Biochemist: The target is the UPF0102 protein BDI_2565 from Parabacteroides distasonis: MARQNDMGREGESEARAYLVKHGYNVLHTNWHWHHYELDIIAVKEDELIVVEVKTRSEDFLLSPEDAVDTKKIRRIVAAADAYVRYFNIDLPVRFDIVTLIKKETGFLIDHIEDAFYAPCR

The starting binder is a nanobody: QWQLVESGGGLVQAGGSLRLSCTASGFTFSRYLPAWYRQTAGNEREWVAFITHLGYPKYAKSVKGRFTISRDNAKNTVYLQMNSLKPEDTAVYYCATQRDPDTYSVDDLYWGQGTPVTVSS

Folding the sequences together gives this model.
């Protein structure tokens, strides 16, 4: 039956469906290589879009701004660089956050485009 | 049981063409992102191309403009049309895909046995 991660898996599936519906060409989901992990990688309008997916229940709507978690941002940026080098991507990279809030009937979806960027070198 | 069966390799003169095929059995390609890799003696396997479930192709820089990846979901088959072949394209060509349609783990791909391609000068 359902496992402990069923809300997370459901949320990622909904995020993918939302992105496809809104014209994103999804390249990979749950991409893993070595210690690198990325939730969703897509292309739209000649940009590579790296999407971090967050799923929350209605009871936990407010959390500290996850977009300001410097350690997590650095991990995502490093994984995106690995992806770009691996597949020889020559598109500019944009980082988005898709948050899904589980309701009794479906999800509320909050899509923040360009939610963070790579730190300056 | 899953199988990936490659065919179409062989000996060809520089400037020539070959068409590789990869037919899957035991599962359907429709939700997967099949890819072609190649390997020369003493080197790691090199990514050549992948194609998304929506038919979007991506190519390594060394083959872009000369190779075309395509899929035929009705035949459960992925193709690699290789034109303007160079001696540098000599390698064993492998068909590969992820083991789970929702996850792409580079270190845990499912592989065919490979089909050798030799391009003579």
């Amino acid at each position: 039956m359902a496992r402990q991660n069923d809300m997370g898996r459901e949320g990622e599936s909904e995020a993918r469906a939302y992105l496809v519906k809104h014209g994103y060409n999804v390249l990979h989901t749950n991409w893993h290589w070595h210690h690198y992990e990325l939730d969703i990688i897509a292309v739209k309008e000649d940009e590579l879009i790296v999407v971090e997916v967050k799923t929350r229940s209605e009871d936990f709507l407010l959390s500290p701004e996850d977009a300001v978690d410097t350690k997590k941002i650095r991990r995502i940026v490093a994984a995106a660089d690995a992806y770009v080098r691996y597949f020889n991507i020559d598109l500019p990279v944009r980082f988005d956050i898709v948050t899904l809030i589980k309701k009794e009937t479906g999800f509320l979806i909050d899509h923040i485009e360009d939610a963070f960027y790579a730190p300056c070198r | 049981q899953w199988q990936l069966v490659e065919s179409g390799g062989g000996l060809v003169q520089a400037g020539g063409s070959l068409r590789l095929s990869c037919t899957a059995s035991g599962f359907t390609f429709s939700r997967y992102l099949p890819a072609w890799y190649r390997q020369t003696a003493g080197n790691e396997r090199e990514w050549v191309a992948f194609i998304t479930h929506l038919g979007y192709p991506k190519y390594a820089k060394s083959v872009k403009g000369r190779f075309t990846i395509s899929r035929d979901n009705a035949k459960n088959t992925v193709y690699l049309q290789m034109n303007s072949l160079k001696p540098e394209d000599t390698a064993v060509y492998y068909c590969a895909t992820q083991r789970d349609p929702d996850t792409y783990s580079v270190d845990d791909l499912y592989w065919g046995q490979g089909t050798p391609v030799t391009v003579s000068s």

Where do they meet?

Structural biologist: Mainly along target residues Asn25 to His34, largely strand, and at helical Tyr86 and Phe87. The binder's CDR3 pairs with that stretch's backbone, CDR2 lies against target Asn25 and Leu27, and the framework meets the helix. Numbering is sequential along each chain, not an antibody scheme. Every structure and outcome here is a prediction model's reading of the interface, not a measurement.

Biochemist: What does p.His53Asp do in CDR2?

Structural biologist: His53 hydrogen-bonds to target Arg16. With aspartate, the nanobody is far less likely to bind than the starting design, by the model. No reliable pose emerges, so contacts cannot explain why.

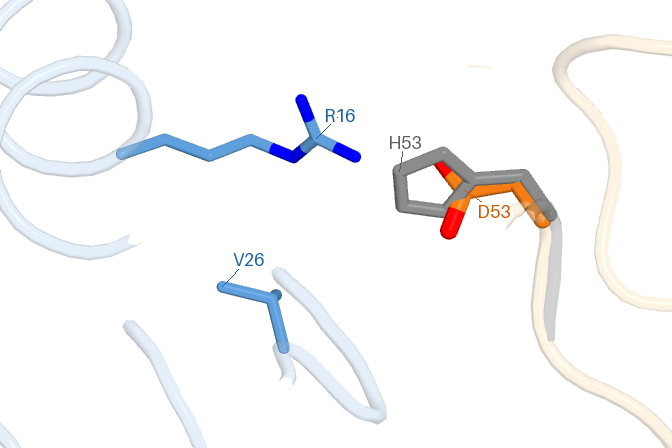
Binder p.His53Asp overlaid on the earlier pose, with the old side chain gray, the new one orange, and target Arg16 and Val26 blue. Here and below, any dashes link polar atoms that lie close in one sampled model; only those that persist from model to model count as bonds in the text.

Biochemist: And p.Thr103Asn in CDR3?

Structural biologist: Thr103 rests against target Asn30. The model makes this variant much less likely to bind than the start and cannot place it with confidence. Threonine's branched shape may matter here.

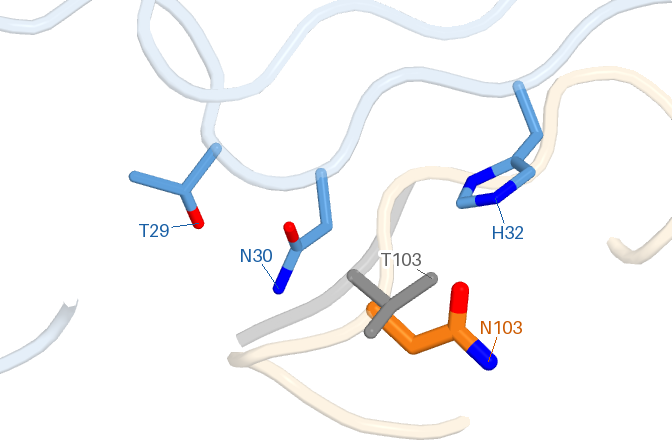
Binder p.Thr103Asn overlaid on the earlier pose, with target Thr29, Asn30 and His32.

Biochemist: What about p.Leu54Tyr?

Structural biologist: Leu54, in CDR2, has no consistent target contact in the starting design. Predicted binding becomes far less likely. The placement is uncertain, so crowding by the larger ring is only a guess.

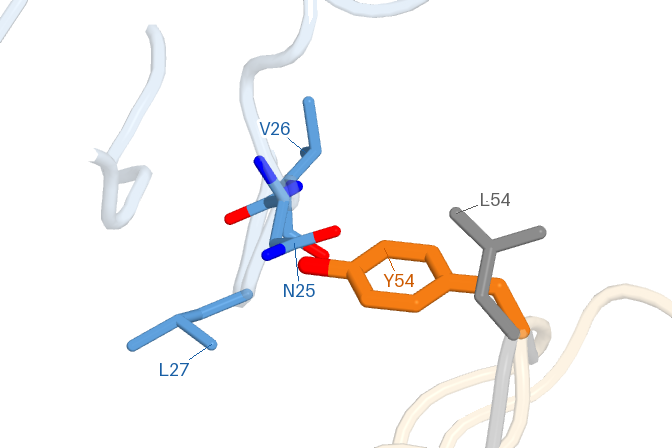
Binder p.Leu54Tyr overlaid on the earlier pose, with target Asn25, Val26 and Leu27.

Biochemist: How does p.Lys58Val fare?

Structural biologist: Lys58, also in CDR2, grazes target Leu91. By the model, this variant is far more likely to bind, and it becomes the best design so far. Valine brushes target Leu27, binder Tyr56 now leans on that leucine, and binder Asp107 gains a hydrogen bond to target His34, although two backbone bonds to target Thr29 disappear. A short nonpolar side chain probably suits this hydrophobic patch better than a long, charged one.

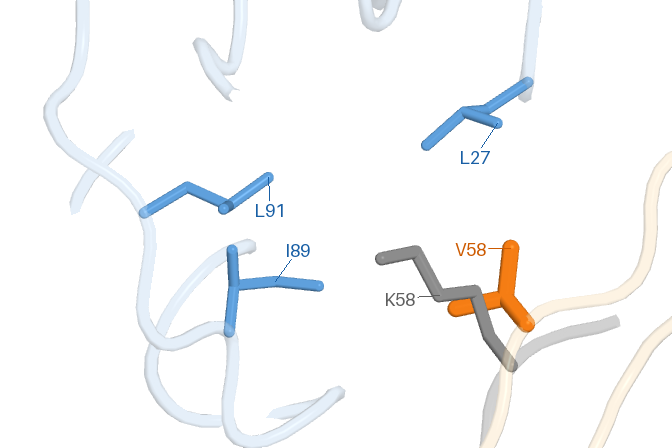
Binder p.Lys58Val with target Leu27, Ile89 and Leu91.

Biochemist: Keeping Val58, what comes of p.Val106Tyr?

Structural biologist: Val106, in CDR3, nestles among target Trp31, Trp33 and Tyr86 and pairs its backbone with target His32. Modelled binding is less likely than for the best design so far. Of those contacts, tyrosine keeps only Trp33, suggesting it is too bulky for this aromatic niche.

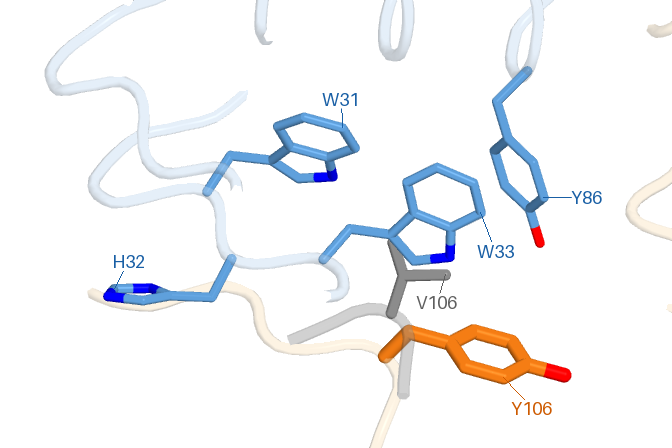
Binder p.Val106Tyr with target Trp31, His32, Trp33 and Tyr86.

Biochemist: And nearby p.Tyr104Thr?

Structural biologist: Tyr104 lies against target His28 and Trp31, with backbone hydrogen bonds to Asn30 and His32. The variant is predicted to be far less likely to bind. Threonine retains the His28 and Asn30 contacts but loses the other two, so the ring may help seat CDR3 along the strand.

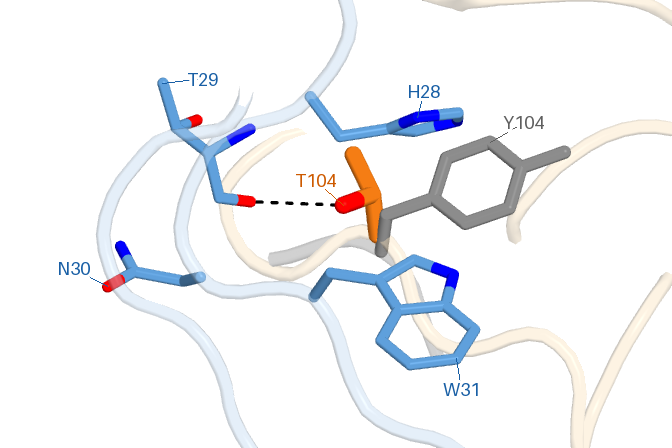
Binder p.Tyr104Thr with target His28, Thr29, Asn30 and Trp31.

Biochemist: What does p.His53Asp do with Val58 present?

Structural biologist: Here His53 only skims target Arg16. The model finds this variant more likely to bind, making it the best design so far. Asp53 has no persistent target contact. Longer-range attraction to the arginine is possible, but the same change was strongly disfavored in the starting design, so perhaps it helps only once Val58 settles the interface.

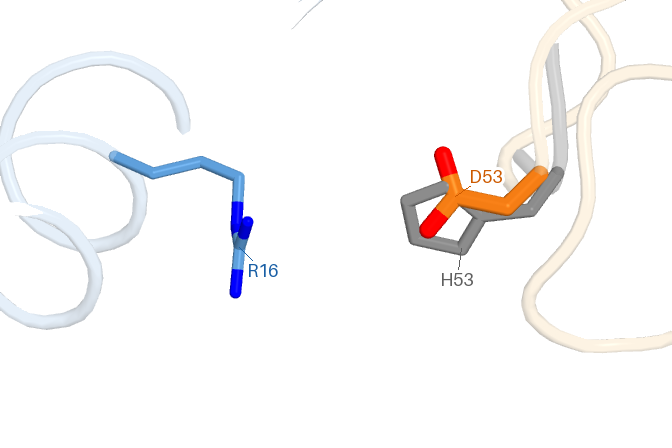
Binder p.His53Asp with target Arg16.

Biochemist: Carrying both changes forward, what about p.Asp102His?

Structural biologist: Asp102, in CDR3, lightly touches target Thr29 and Asn30. The predicted chance of binding stays about the same. Histidine reaches target Arg9, apparently for no net benefit, and is not kept.

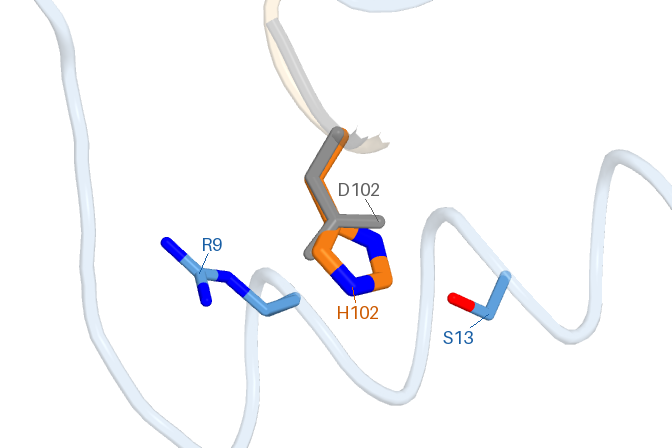
Binder p.Asp102His with target Arg9 and Ser13.

Biochemist: How does p.Val106Ile compare?

Structural biologist: Val106 still touches target Trp31, Trp33 and Tyr86 and bonds to the His32 backbone. This variant is about as likely to bind, by the model, so valine stays. Isoleucine preserves all those contacts, probably because, unlike tyrosine, it is branched like valine and only slightly larger.

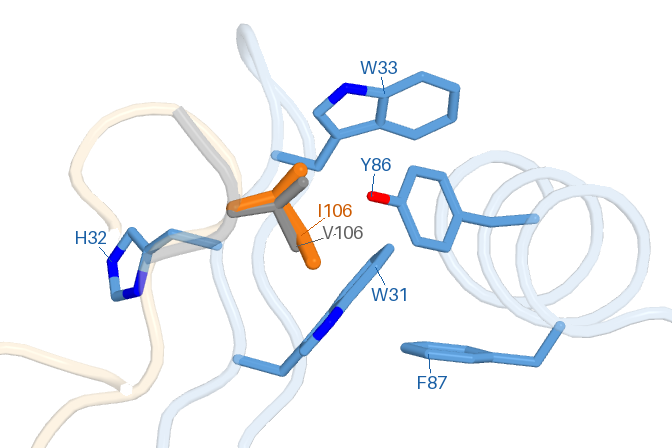
Binder p.Val106Ile with target Trp31, His32, Trp33, Tyr86 and Phe87.

Biochemist: And p.Asp102Thr?

Structural biologist: Asp102 has just those glancing contacts with target Thr29 and Asn30. The model sees binding as no more or less likely, and aspartate remains. Thr102 makes a backbone hydrogen bond to target Asn30. With three different residues faring alike, this side chain seems to contribute little.

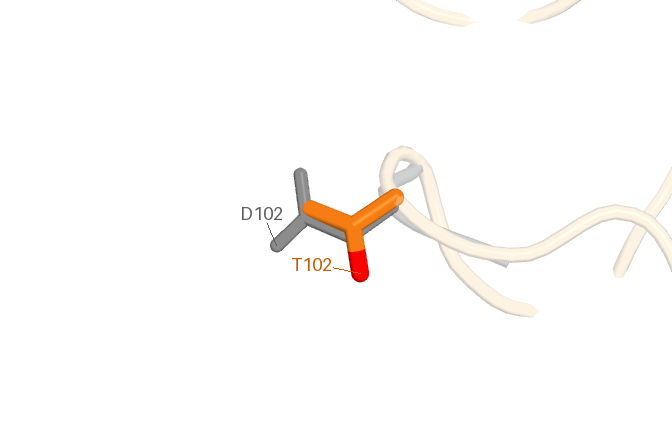
Binder p.Asp102Thr, with no target residue close enough to draw.

Biochemist: What happens with p.Tyr104His?

Structural biologist: Tyr104 contacts target His28 and Trp31 and the backbone at Asn30 and His32. Computed binding is about equally likely, so tyrosine is retained. Histidine trades Trp31 for packing and hydrogen bonds with target Thr29, keeping the rest. A smaller ring appears sufficient to preserve the backbone pairing.

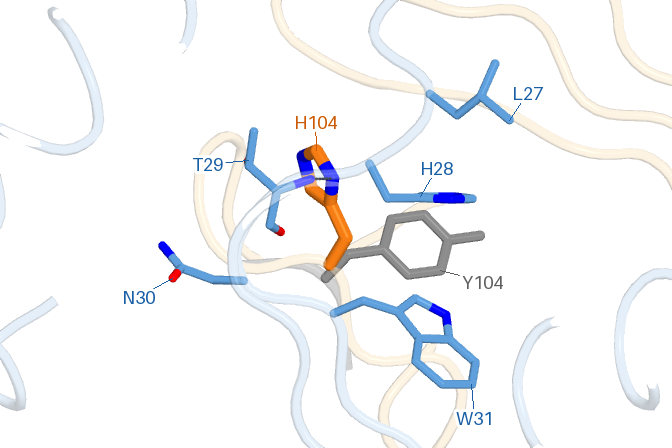
Binder p.Tyr104His with target Leu27 through Trp31.

Biochemist: Back in CDR2, what of p.Thr52Ser?

Structural biologist: Thr52 sits against target Leu27. The modelled likelihood of binding hardly moves, and the change is not adopted. Serine holds the same contact, suggesting threonine's methyl group is dispensable. Binder Leu54, which by now touches target Val20, switches to Val26.

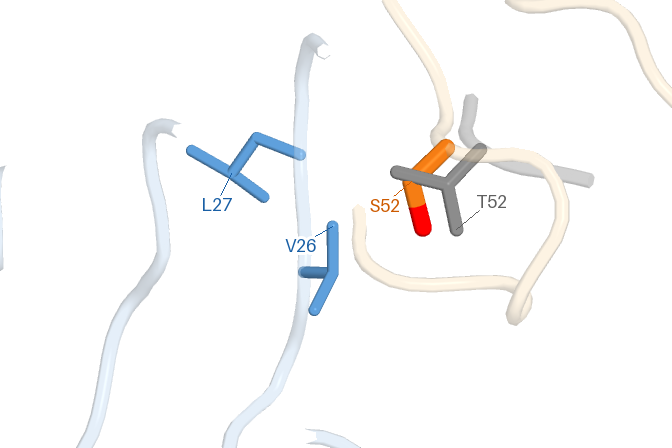
Binder p.Thr52Ser with target Val26 and Leu27.

Biochemist: And p.Tyr56Asn in the same loop?

Structural biologist: Tyr56 covers target Asn25 and Leu27. By the model, the variant is far less likely to bind. Asparagine finds no lasting contact, the pose shifts, and framework Tyr37 loses its packing against target Tyr86. The broad ring at 56 probably anchors CDR2 in a way a small amide cannot.

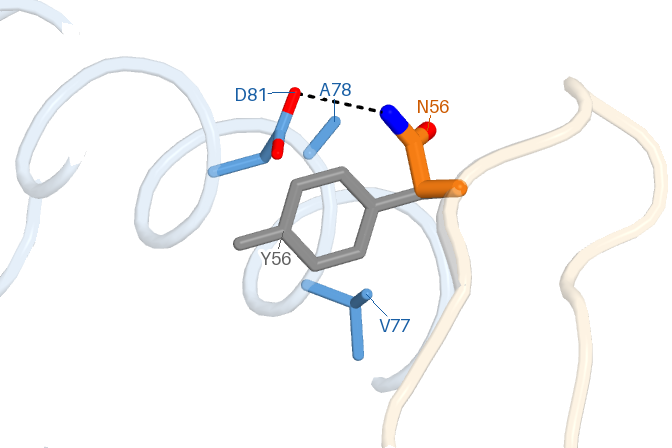
Binder p.Tyr56Asn, with the old binder overlaid on the new pose, near target Val77, Ala78 and Asp81.

Biochemist: How about p.Tyr104Trp?

Structural biologist: Tyr104 again offers its ring to target His28 and Trp31 and its backbone to Asn30 and His32. Binding is predicted to be roughly as likely, leaving the best design so far unchanged. Tryptophan keeps all four contacts, so there seems to be room for a larger ring.

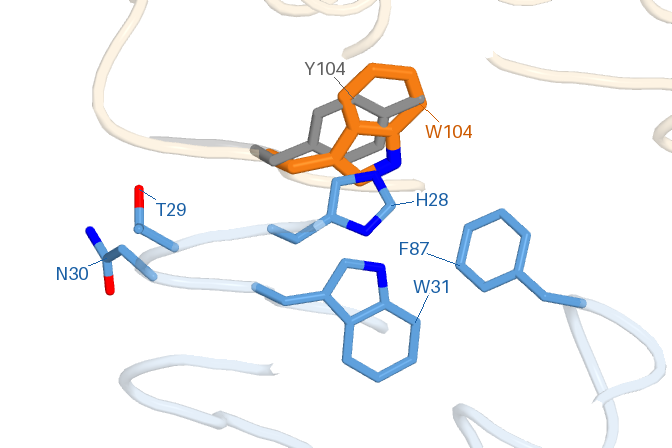
Binder p.Tyr104Trp with target His28 through Trp31 and Phe87.

Biochemist: And p.Tyr104Gly?

Structural biologist: That removes the side chain touching target His28 and Trp31. The model rates the variant less likely to bind. Glycine bonds to the target backbone at Thr29 and Asn30, but loses the packing and the His32 bond, and binder Asp107 loses some contact with target His34. This again suggests a ring steadies the loop, though the contacts don't explain why threonine fares worse than glycine.

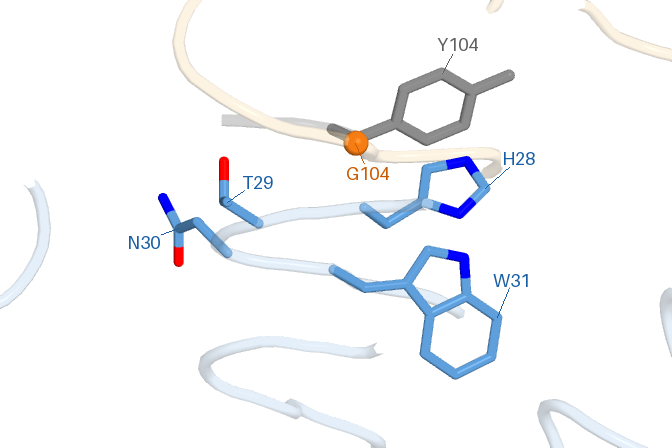
Binder p.Tyr104Gly with target His28, Thr29, Asn30 and Trp31.

Biochemist: Which design ranks best overall?

Structural biologist: The one with p.His53Asp + p.Lys58Val. It has a confidently predicted interface and is far more likely to bind than the start, by the model: QWQLVESGGGLVQAGGSLRLSCTASGFTFSRYLPAWYRQTAGNEREWVAFITDLGYPVYAKSVKGRFTISRDNAKNTVYLQMNSLKPEDTAVYYCATQRDPDTYSVDDLYWGQGTPVTVSS

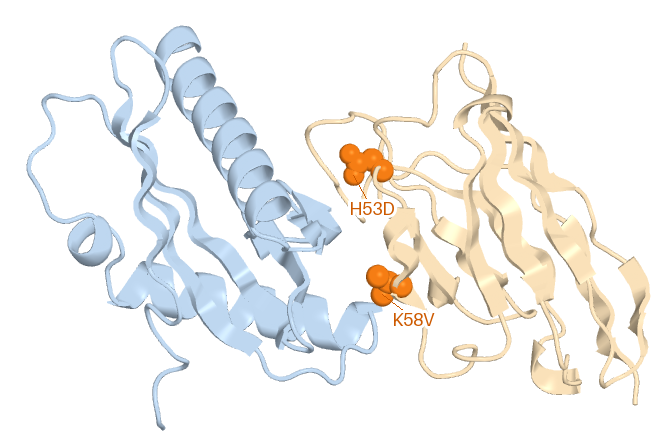
The whole final complex, with the target pale blue, the binder pale orange, and binder Asp53 and Val58 side chains as orange spheres.

Biochemist: So what does this target want from a binder?

Structural biologist: The predictions favor a CDR3 paired with the target backbone at Asn30 and His32, supported by an aromatic ring at binder position 104 and valine or isoleucine at 106. In CDR2, they favor Tyr56 and a small nonpolar residue at 58 beside target Leu27, with aspartate at 53 preferred only alongside Val58. Binder Tyr37, Trp47 and Phe50 cover target Tyr86 and Phe87, though no variant probes them.

Binder position 102 is tolerant, and 52 accepts serine or threonine. The predictions argue against lysine at 58, losing the ring at 56 or 104, tyrosine's bulk at 106 and, at least in the starting design, asparagine at 103 or tyrosine at 54.